# Designing a minibinder against a polyketide cyclase

The target is a polyketide cyclase from the Terrabacteria group.

Target sequence: MPVHIEVSQVIGRPLEKVFHFIVHEHVRNHPRWDPDIELEQLSEGPIGMGTLIRRTNVRSGTPVEGSMQVVEFEEKQAFATLIHDGPVEMLGRISFEELGDNQTRVTTSVDFPGLDETKIDRNFMLSRLERSQQNRKQLIESEL

Starting binder: MEKRYMELSLEELREKFARAEERIRRKLARGERLTREEREALYALSFFNPEEFREFREEVRRER

In silico complex, binder last:
């Protein structure tokens, strides 16, 4: 079975502002909610379909070079990237649902193509995703 | 031809790291740079076997 982890959260801010912070300013803001990640946009122009980003992950204590490429971009709806953290492949997807009352549901998922659950501590990975998403929520609600 | 990390079994991943472990530990303790292959092996350990990674990091710290 391919590994899939997913976290949903409600952010007490309007959809347009949440989407802009998370997606349009992804390169600037991702390292703020996950400081182990450094990003540099390689393609020209605003983030959109096909955008290529250099990614450096320092979680292991030494830098691992990789990339992110935008493979889904739907304004105010969805944003997905194909991620290479050195030898590890992931598909990250963030989707957005307007709840009214200036609240937005943000669902973030990660798929690990070709990886079965016996090779990874799924609960460990889920807990790490939950913490980073909580950091993101707190950052958004403090600034917007 | 060497298999991709995502295609390796857990046993194969442990063996791959074990072949380089002593060298990686010494380089880290001495502040030396790792090769690309060594960095990928260390990252794979942290990703696939986080408890062993934690123990390895403690060993490096004690050696410094």
């Amino acid at each position: 079975m391919p590994v899939h982890i997913e976290v949903s959260q409600v952010i007490g801010r309007p959809l347009e502002k949440v989407f802009h912070f998370i997606v349009h300013e992804h390169v600037r803001n991702h390292p703020r909610w996950d400081p182990d990640i450094e990003l540099e946009q390689l393609s020209e122009g605003p983030i959109g379909m096909g955008t290529l980003i250099r990614r450096t992950n320092v979680r292991s204590g030494t830098p691992v070079e990789g990339s992110m490429q935008v493979v889904e971009f739907e304004e105010k709806q969805a944003f997905a990237t194909l991620i290479h953290d050195g030898p590890v492949e992931m598909l990250g997807r963030i989707s957005f649902e307007e709840l009214g009352d200036n609240q937005t549901r943000v669902t973030t998922s990660v798929d690990f193509p070709g990886l079965d659950e016996t090779k990874i501590d799924r609960n460990f990975m889920l807990s790490r995703l939950e913490r980073s998403q909580q950091n993101r929520k707190q950052l958004i609600e403090s600034e917007l | 031809m060497e298999k991709r990390y995502m295609e390796l079994s857990l046993e194969e991943l442990r063996e791959k790291f074990a072949r380089a472990e002593e060298r990686i530990r010494r380089k880290l303790a001495r502040g030396e740079r790792l090769t690309r292959e060594e960095r990928e092996a260390l990252y794979a350990l942290s990703f696939f076997n986080p408890e062993e990674f934690r123990e390895f990091r403690e060993e490096v710290r004690r050696e410094r």

All structures and outcomes described here are computed predictions, not laboratory measurements.

## The binder's aromatic face and its surroundings

Problem: The binder's M6 touches target V88, E89, L115 and K119, its F47 meets target V88, F112, I120 and M125, and its F53 rests on target S60. What follows from M to E at position 6, F to W at 47 and F to Y at 53?

Solution: The variant ranks lower, so the starting design remains the parent sequence. No reliable pose emerges, but charge or extra bulk may disturb the hydrophobic contacts.

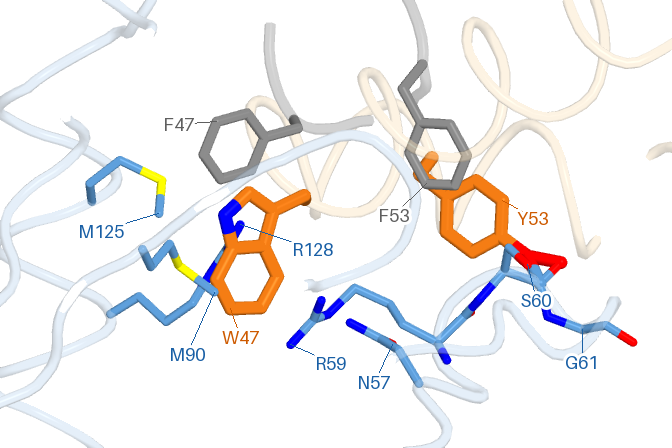
Substitutions F to W at 47 and F to Y at 53 near target S60 and M125, with old side chains gray, new ones orange and target residues blue. The close-ups each come from a single predicted structure, whose polar contacts are dashed; the discussion ignores those that don't recur across predictions.

Problem: Binder Y43 lies against target S60, V64 and V88 and hydrogen-bonds to D85, while binder L10 and R57 only graze the target. What about M to Y at position 6, L to P at 10, Y to G at 43 and R to M at 57?

Solution: These substitutions are predicted to weaken binding. The pose is uncertain, though glycine removes a well-connected ring, and both glycine and proline can unsettle helices.

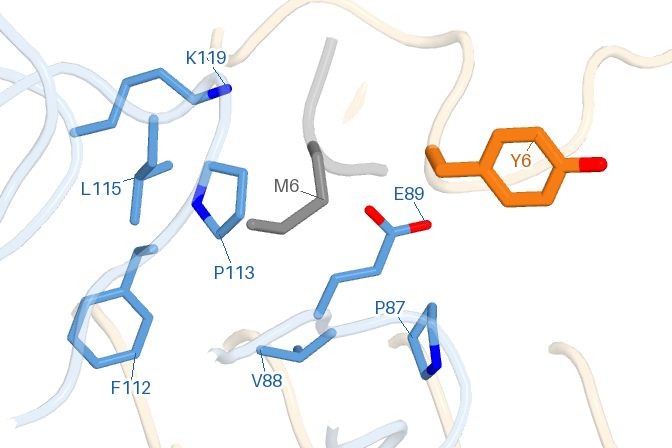
M to Y at 6, overlaid on the parent pose near target V88 and L115.

Problem: Binder R39 touches target T62 and hydrogen-bonds to the P63 backbone; binder E58 has no lasting contact. How do L to P at position 10, R to T at 39, Y to Q at 43 and E to R at 58 fare?

Solution: This is a poorer predicted binder, with no dependable pose. Proline and the missing ring are again plausible causes.

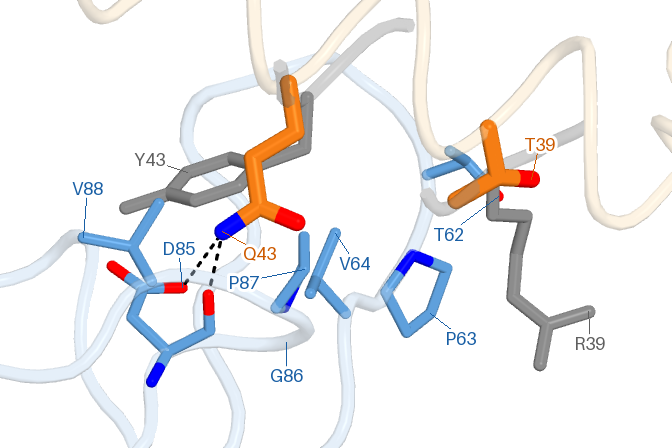
Y to Q at 43 and R to T at 39 near target D85 and T62.

Problem: Binder S46, on helix 2, only brushes target S60. What does S to Y at position 46 do?

Solution: It is predicted to boost binding greatly, and the variant becomes the parent sequence. The tyrosine lies against target R59 and F124 and hydrogen-bonds to R128, probably spanning a gap that serine cannot.

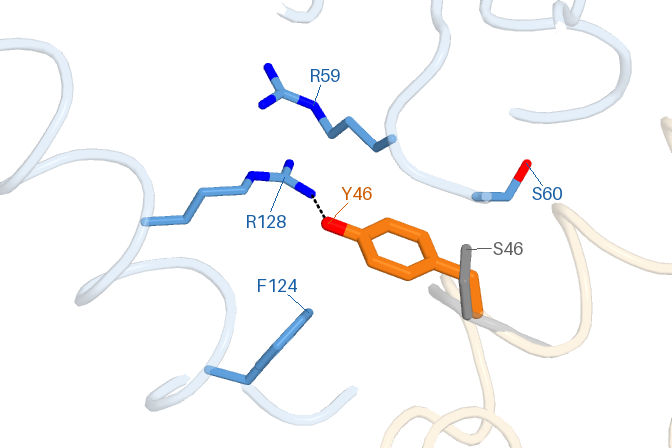
S to Y at 46 beside target R59, F124 and R128.

Problem: Binder F47 and F48 both contact target L115, while binder E7 and L42 skim the surface. What comes of E to I at position 7, L to V at 42, F to Y at 47 and F to S at 48?

Solution: The variant ranks far lower and cannot be placed confidently. A buried hydroxyl at 47 and a lost ring at 48 may suit the hydrophobic patch poorly.

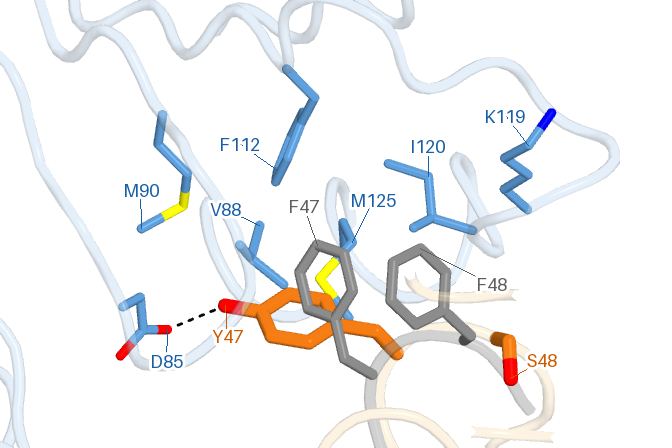
F to Y at 47 and F to S at 48 near target F112 and I120.

## The N-terminal loop and neighboring helices

Problem: Binder M6 and L8 make backbone hydrogen bonds to target K119; binder E2 and R36 lack steady contacts. What of E to L at position 2, M to Y at 6, L to Y at 8 and R to N at 36?

Solution: They are predicted to destabilize the complex severely. The geometry is unresolved, but two new rings might distort the loop.

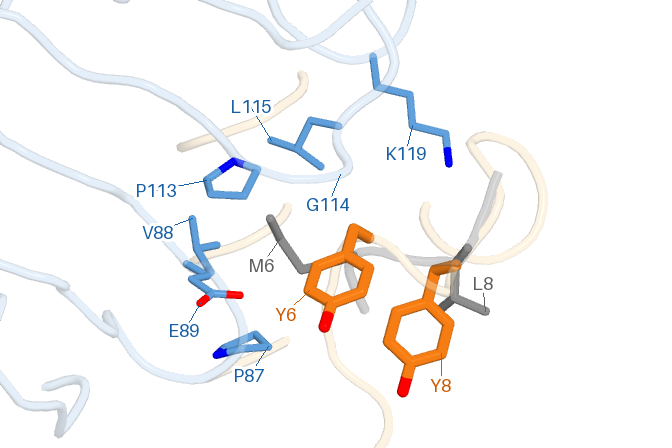
M to Y at 6 and L to Y at 8 near target L115 and K119.

Problem: Binder Y5 and E40 touch target P87, and binder L10 touches target K119. How do Y to W at position 5, L to F at 10, E to D at 40 and F to D at 53 perform?

Solution: Predicted binding weakens sharply. With no trustworthy pose, crowding at 5 and 10 or lost packing against target S60 are only possibilities.

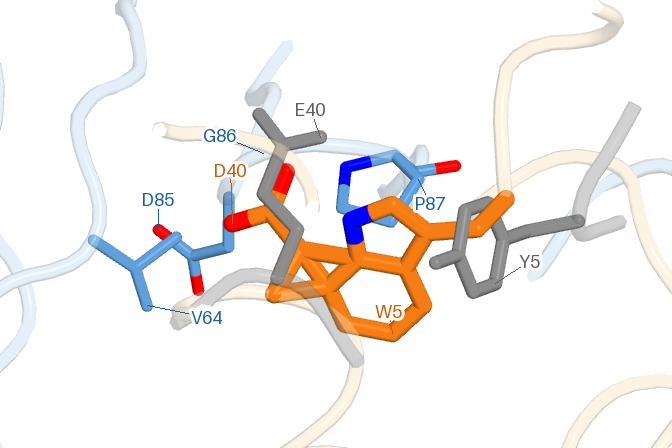
E to D at 40 and Y to W at 5, overlaid on the parent pose near target P87.

Problem: Binder E2 and K3 have no steady partners, M6 meets target V88 and L115, and binder L42 grazes target T62. What follows from E to K at position 2, K to Y at 3, M to Y at 6 and L to Q at 42?

Solution: The variant ranks lower. The new Y3 reaches target P87, Y6 meets target G114 and L115, and Q42 hydrogen-bonds to target T62. However, binder L8 loses its backbone bond to target K119, which may outweigh these gains.

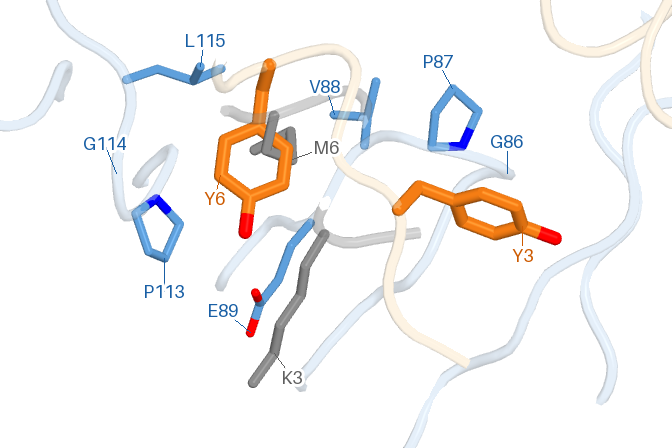
M to Y at 6 and K to Y at 3 near target L115 and P87.

Problem: Binder Y43 now hydrogen-bonds to target N57 and D85 and touches S60, V64 and V88. What does Y to H at position 43 do alone?

Solution: It is predicted to diminish binding greatly. Histidine keeps target V64 and D85 but loses N57, S60 and V88. The smaller ring apparently fills this site less well here, although binder F48 picks up target V88.

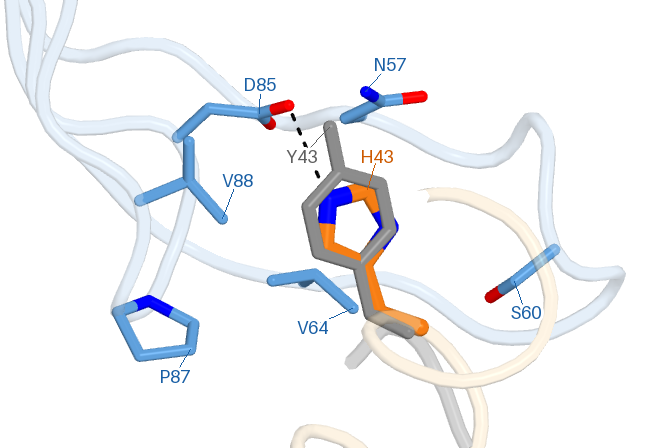
Y to H at 43 among target N57, V64 and D85.

Problem: Binder Y46 engages target R59, F124 and R128, while binder E40 and F53 touch target P87 and S60. What about E to H at position 2, E to F at 40, Y to Q at 46 and F to Q at 53?

Solution: The result is a much poorer predicted binder with an uncertain pose. Losing Y46 probably contributes, given its effect alone.

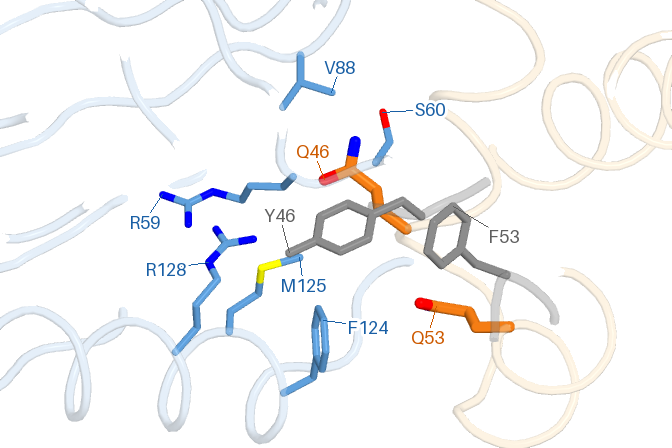
Y to Q at 46 and F to Q at 53, overlaid on the parent pose near target S60 and R128.

Problem: Binder Y5 rests on target P87. What happens when Y to F at position 5 removes its hydroxyl?

Solution: Binding is predicted to weaken. The ring keeps target P87 and adds V88, but binder M6 and L8 lose their backbone bonds to target K119. The loop's placement seems to matter more than the added packing.

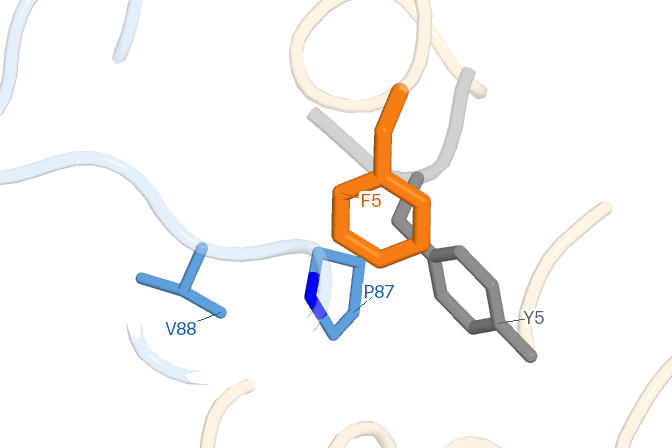
Y to F at 5 beside target P87 and V88.

Problem: Binder R39 holds target T62 and P63, with binder L42 nearby. How do E to R at position 2, K to N at 3, R to V at 39 and L to D at 42 fare?

Solution: The variant ranks much lower, and its placement is unclear. Valine may be too short to reach target P63, and neither valine nor aspartate favors a helix.

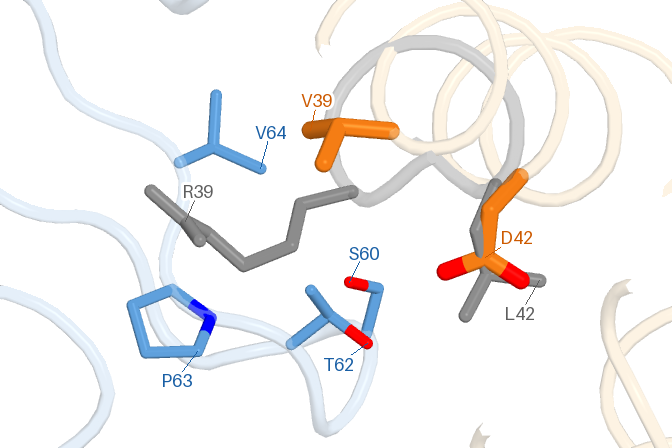
R to V at 39 and L to D at 42 near target T62 and P63.

Problem: Binder Y5, E7 and F53 lie by target P87, K119 and S60, respectively. What comes of Y to R at position 5, E to D at 7 and F to P at 53?

Solution: They are predicted to destabilize the complex greatly. No firm pose explains why, but two contacting rings disappear and proline could disrupt helix 3.

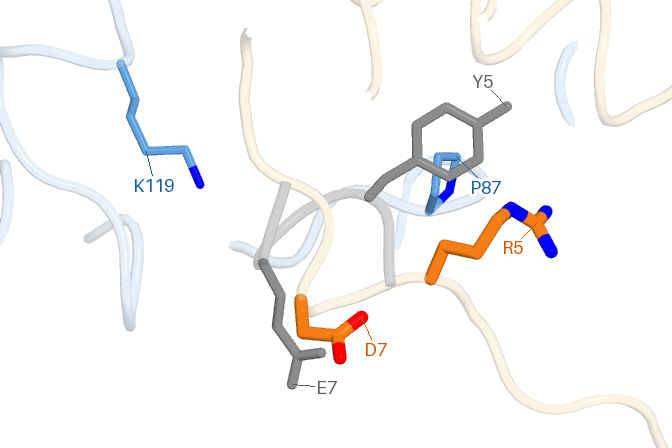
Y to R at 5 and E to D at 7, overlaid on the parent pose near target P87 and K119.

## Around target S60, P87 and K119

Problem: Binder L8 bonds to target K119, Y43 to target N57 and D85, and binder F53 touches target S60. What follows from L to M at position 8, Y to H at 43 and F to H at 53?

Solution: This variant ranks higher and becomes the parent sequence. Binder M8 keeps the backbone bond, H43 bonds to both side chain and backbone of target D85, and H53 bonds to the target's S60 backbone. Binder L34 and L42 settle against target T62, while contacts from positions 39 and 40 to target P63 and P87 lapse. Since H43 alone ranks far lower, its companions evidently matter, perhaps through the new bond at 53.

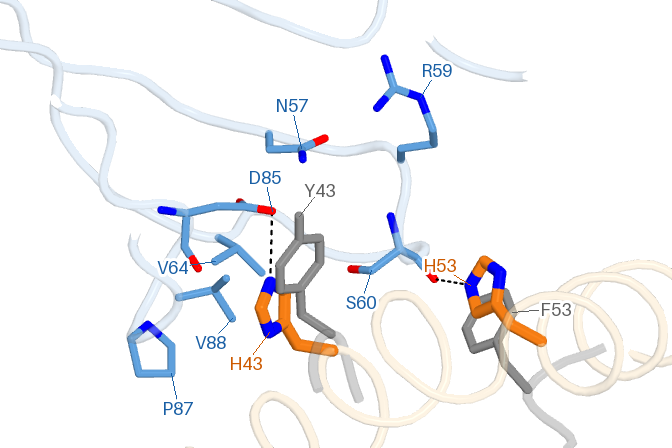
Y to H at 43 and F to H at 53 near target D85 and S60.

Problem: Binder M6, L10 and, faintly, E7 contact target K119, while binder L42 covers target S60 through T62. What about M to Y at position 6, E to R at 7, L to F at 10 and L to I at 42?

Solution: Predicted binding diminishes sharply. The binder shifts: its F10 takes over target V88 and L115, Y6 disengages, and I42 only grazes target S60. Binder E11 gains a salt bridge to target K119, probably too little to replace the backbone bonds lost at 6 and 8.

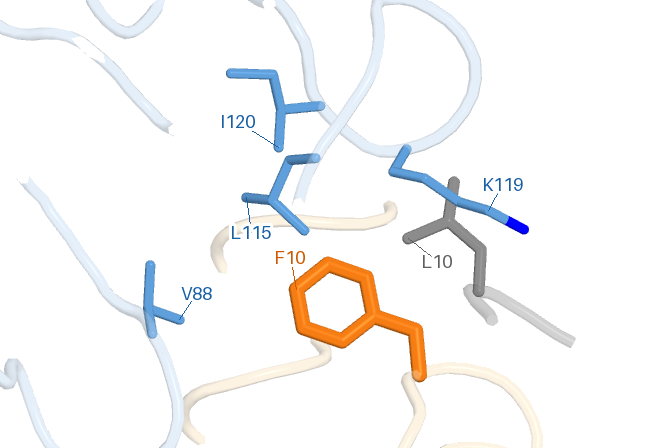
L to F at 10 near target V88 and L115, with the parent overlaid on the new pose.

Problem: Binder L13 grazes target K119, R39 touches target T62, E40 has no steady partner, and R57 bonds to the target backbone at R59 and S60. How do L to I at position 13, R to K at 39, E to H at 40 and R to M at 57 perform?

Solution: They are predicted to strengthen binding, giving a new parent sequence. Binder K39 bonds to the target's P63 backbone, H40 meets target G86 and P87, and H43 adds target S60 and P87. A closer fit along helix 2 may offset hydrogen bonds lost at binder positions 46 and 57.

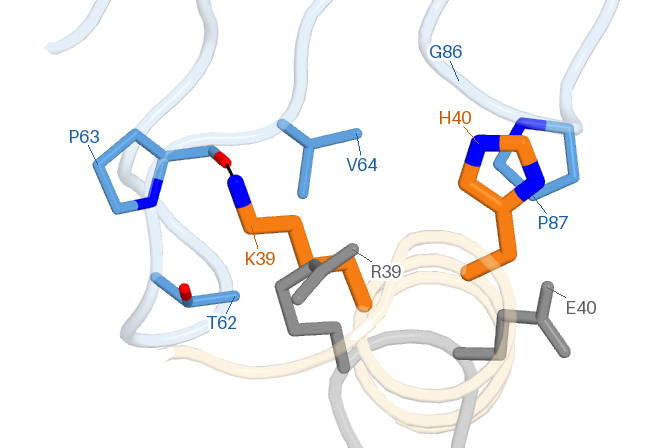
R to K at 39 and E to H at 40 near target P63 and P87.

Problem: Binder H40, H43 and H53 engage target P87, D85 and S60, and binder M57 brushes target G61. What of H to E at position 40, H to Y at 43, H to F at 53 and M to R at 57?

Solution: The variant ranks far lower. Binder Y43 regains target N57 and V88, but position 40 loses target G86, and bonds to the target's S60 and P63 backbone vanish. The histidines may work as a set.

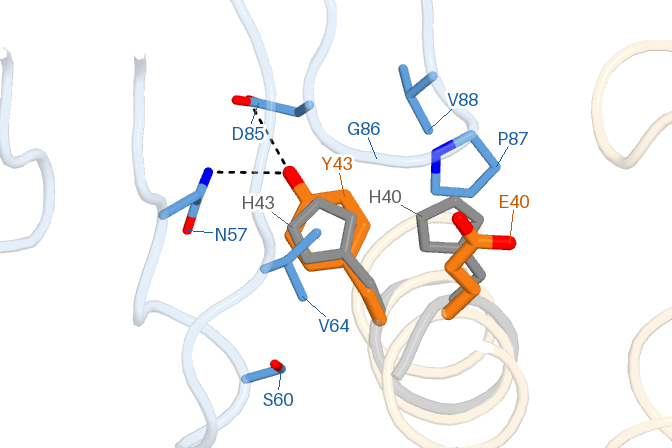
H to Y at 43 and H to E at 40 near target D85 and P87.

## The rim and the hydrophobic patch

Problem: Binder R4 forms a salt bridge with target E89, while binder I13, H40 and P50 lie by target K119, P87 and F124. What follows from R to H at position 4, I to W at 13, H to Y at 40 and P to W at 50?

Solution: This is a far poorer predicted binder, lacking a reliable pose. A broken salt bridge or crowding by large rings could be responsible.

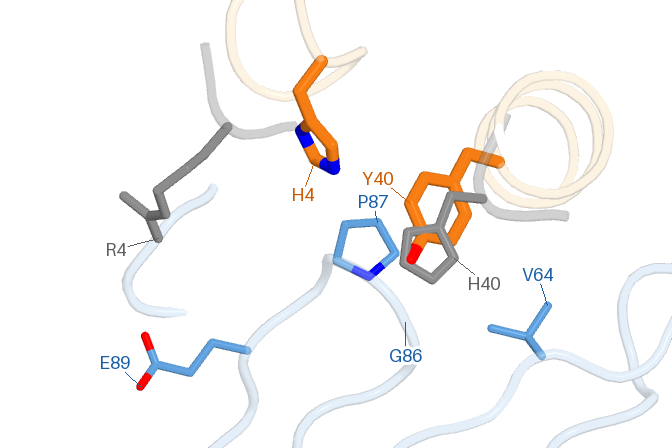
H to Y at 40 and R to H at 4 near target P87 and E89.

Problem: Binder R4 pairs with target E89, Y46 bonds to target R128, and binder F48 touches target L115, K119 and I120. What about R to V at position 4, Y to R at 46 and F to Y at 48?

Solution: Binding is predicted to weaken greatly. The arrangement is uncertain, but target R59 and R128 might repel arginine, and valine cannot form the salt bridge.

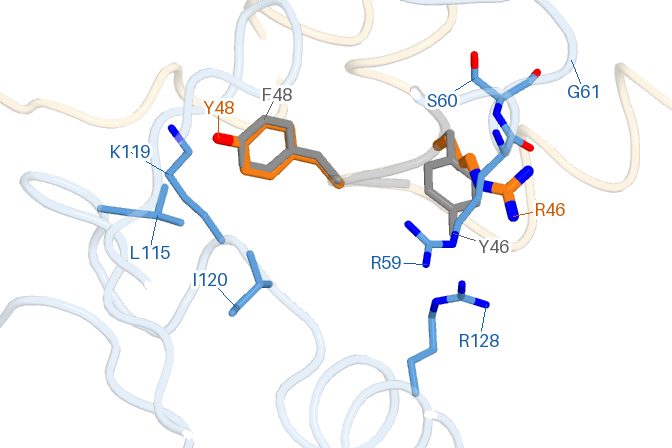
F to Y at 48 and Y to R at 46, overlaid on the parent pose near target L115 and R128.

## The whole interface

The best design ranks far higher than the start and carries M8, I13, K39, H40, H43, Y46, H53 and M57.

Final sequence: MEKRYMEMSLEEIREKFARAEERIRRKLARGERLTREEKHALHALYFFNPEEHREFMEEVRRER

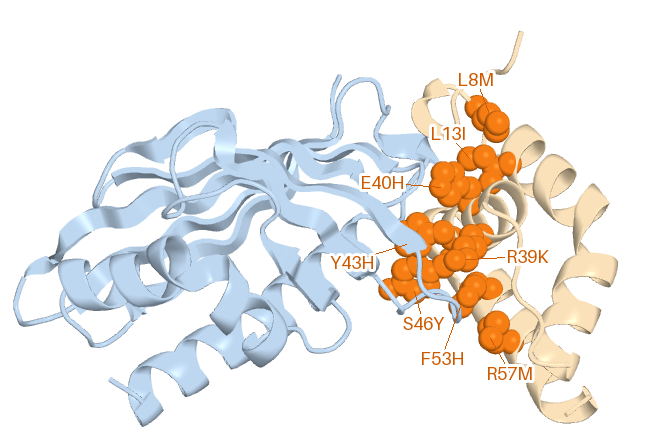
The final complex, with the target pale blue, the binder pale orange and substituted side chains as orange spheres.

The predictions most clearly favor tyrosine at binder position 46, reaching target R59 and R128. They also favor keeping phenylalanines at 47 and 48 against the hydrophobic patch, arginine at 4 opposite target E89, and a loop containing Y5 and M6 that makes backbone bonds to target K119. Lysine at 39 and histidines at 40, 43 and 53 suit the target surface around S60, P63 and D85, though only combined substitutions support them.

The predictions disfavor histidine at 43 on its own and phenylalanine at 5. Variants with tyrosine at 6, new prolines in helices, or extra packing gained at the expense of the loop's backbone bonds also consistently rank lower.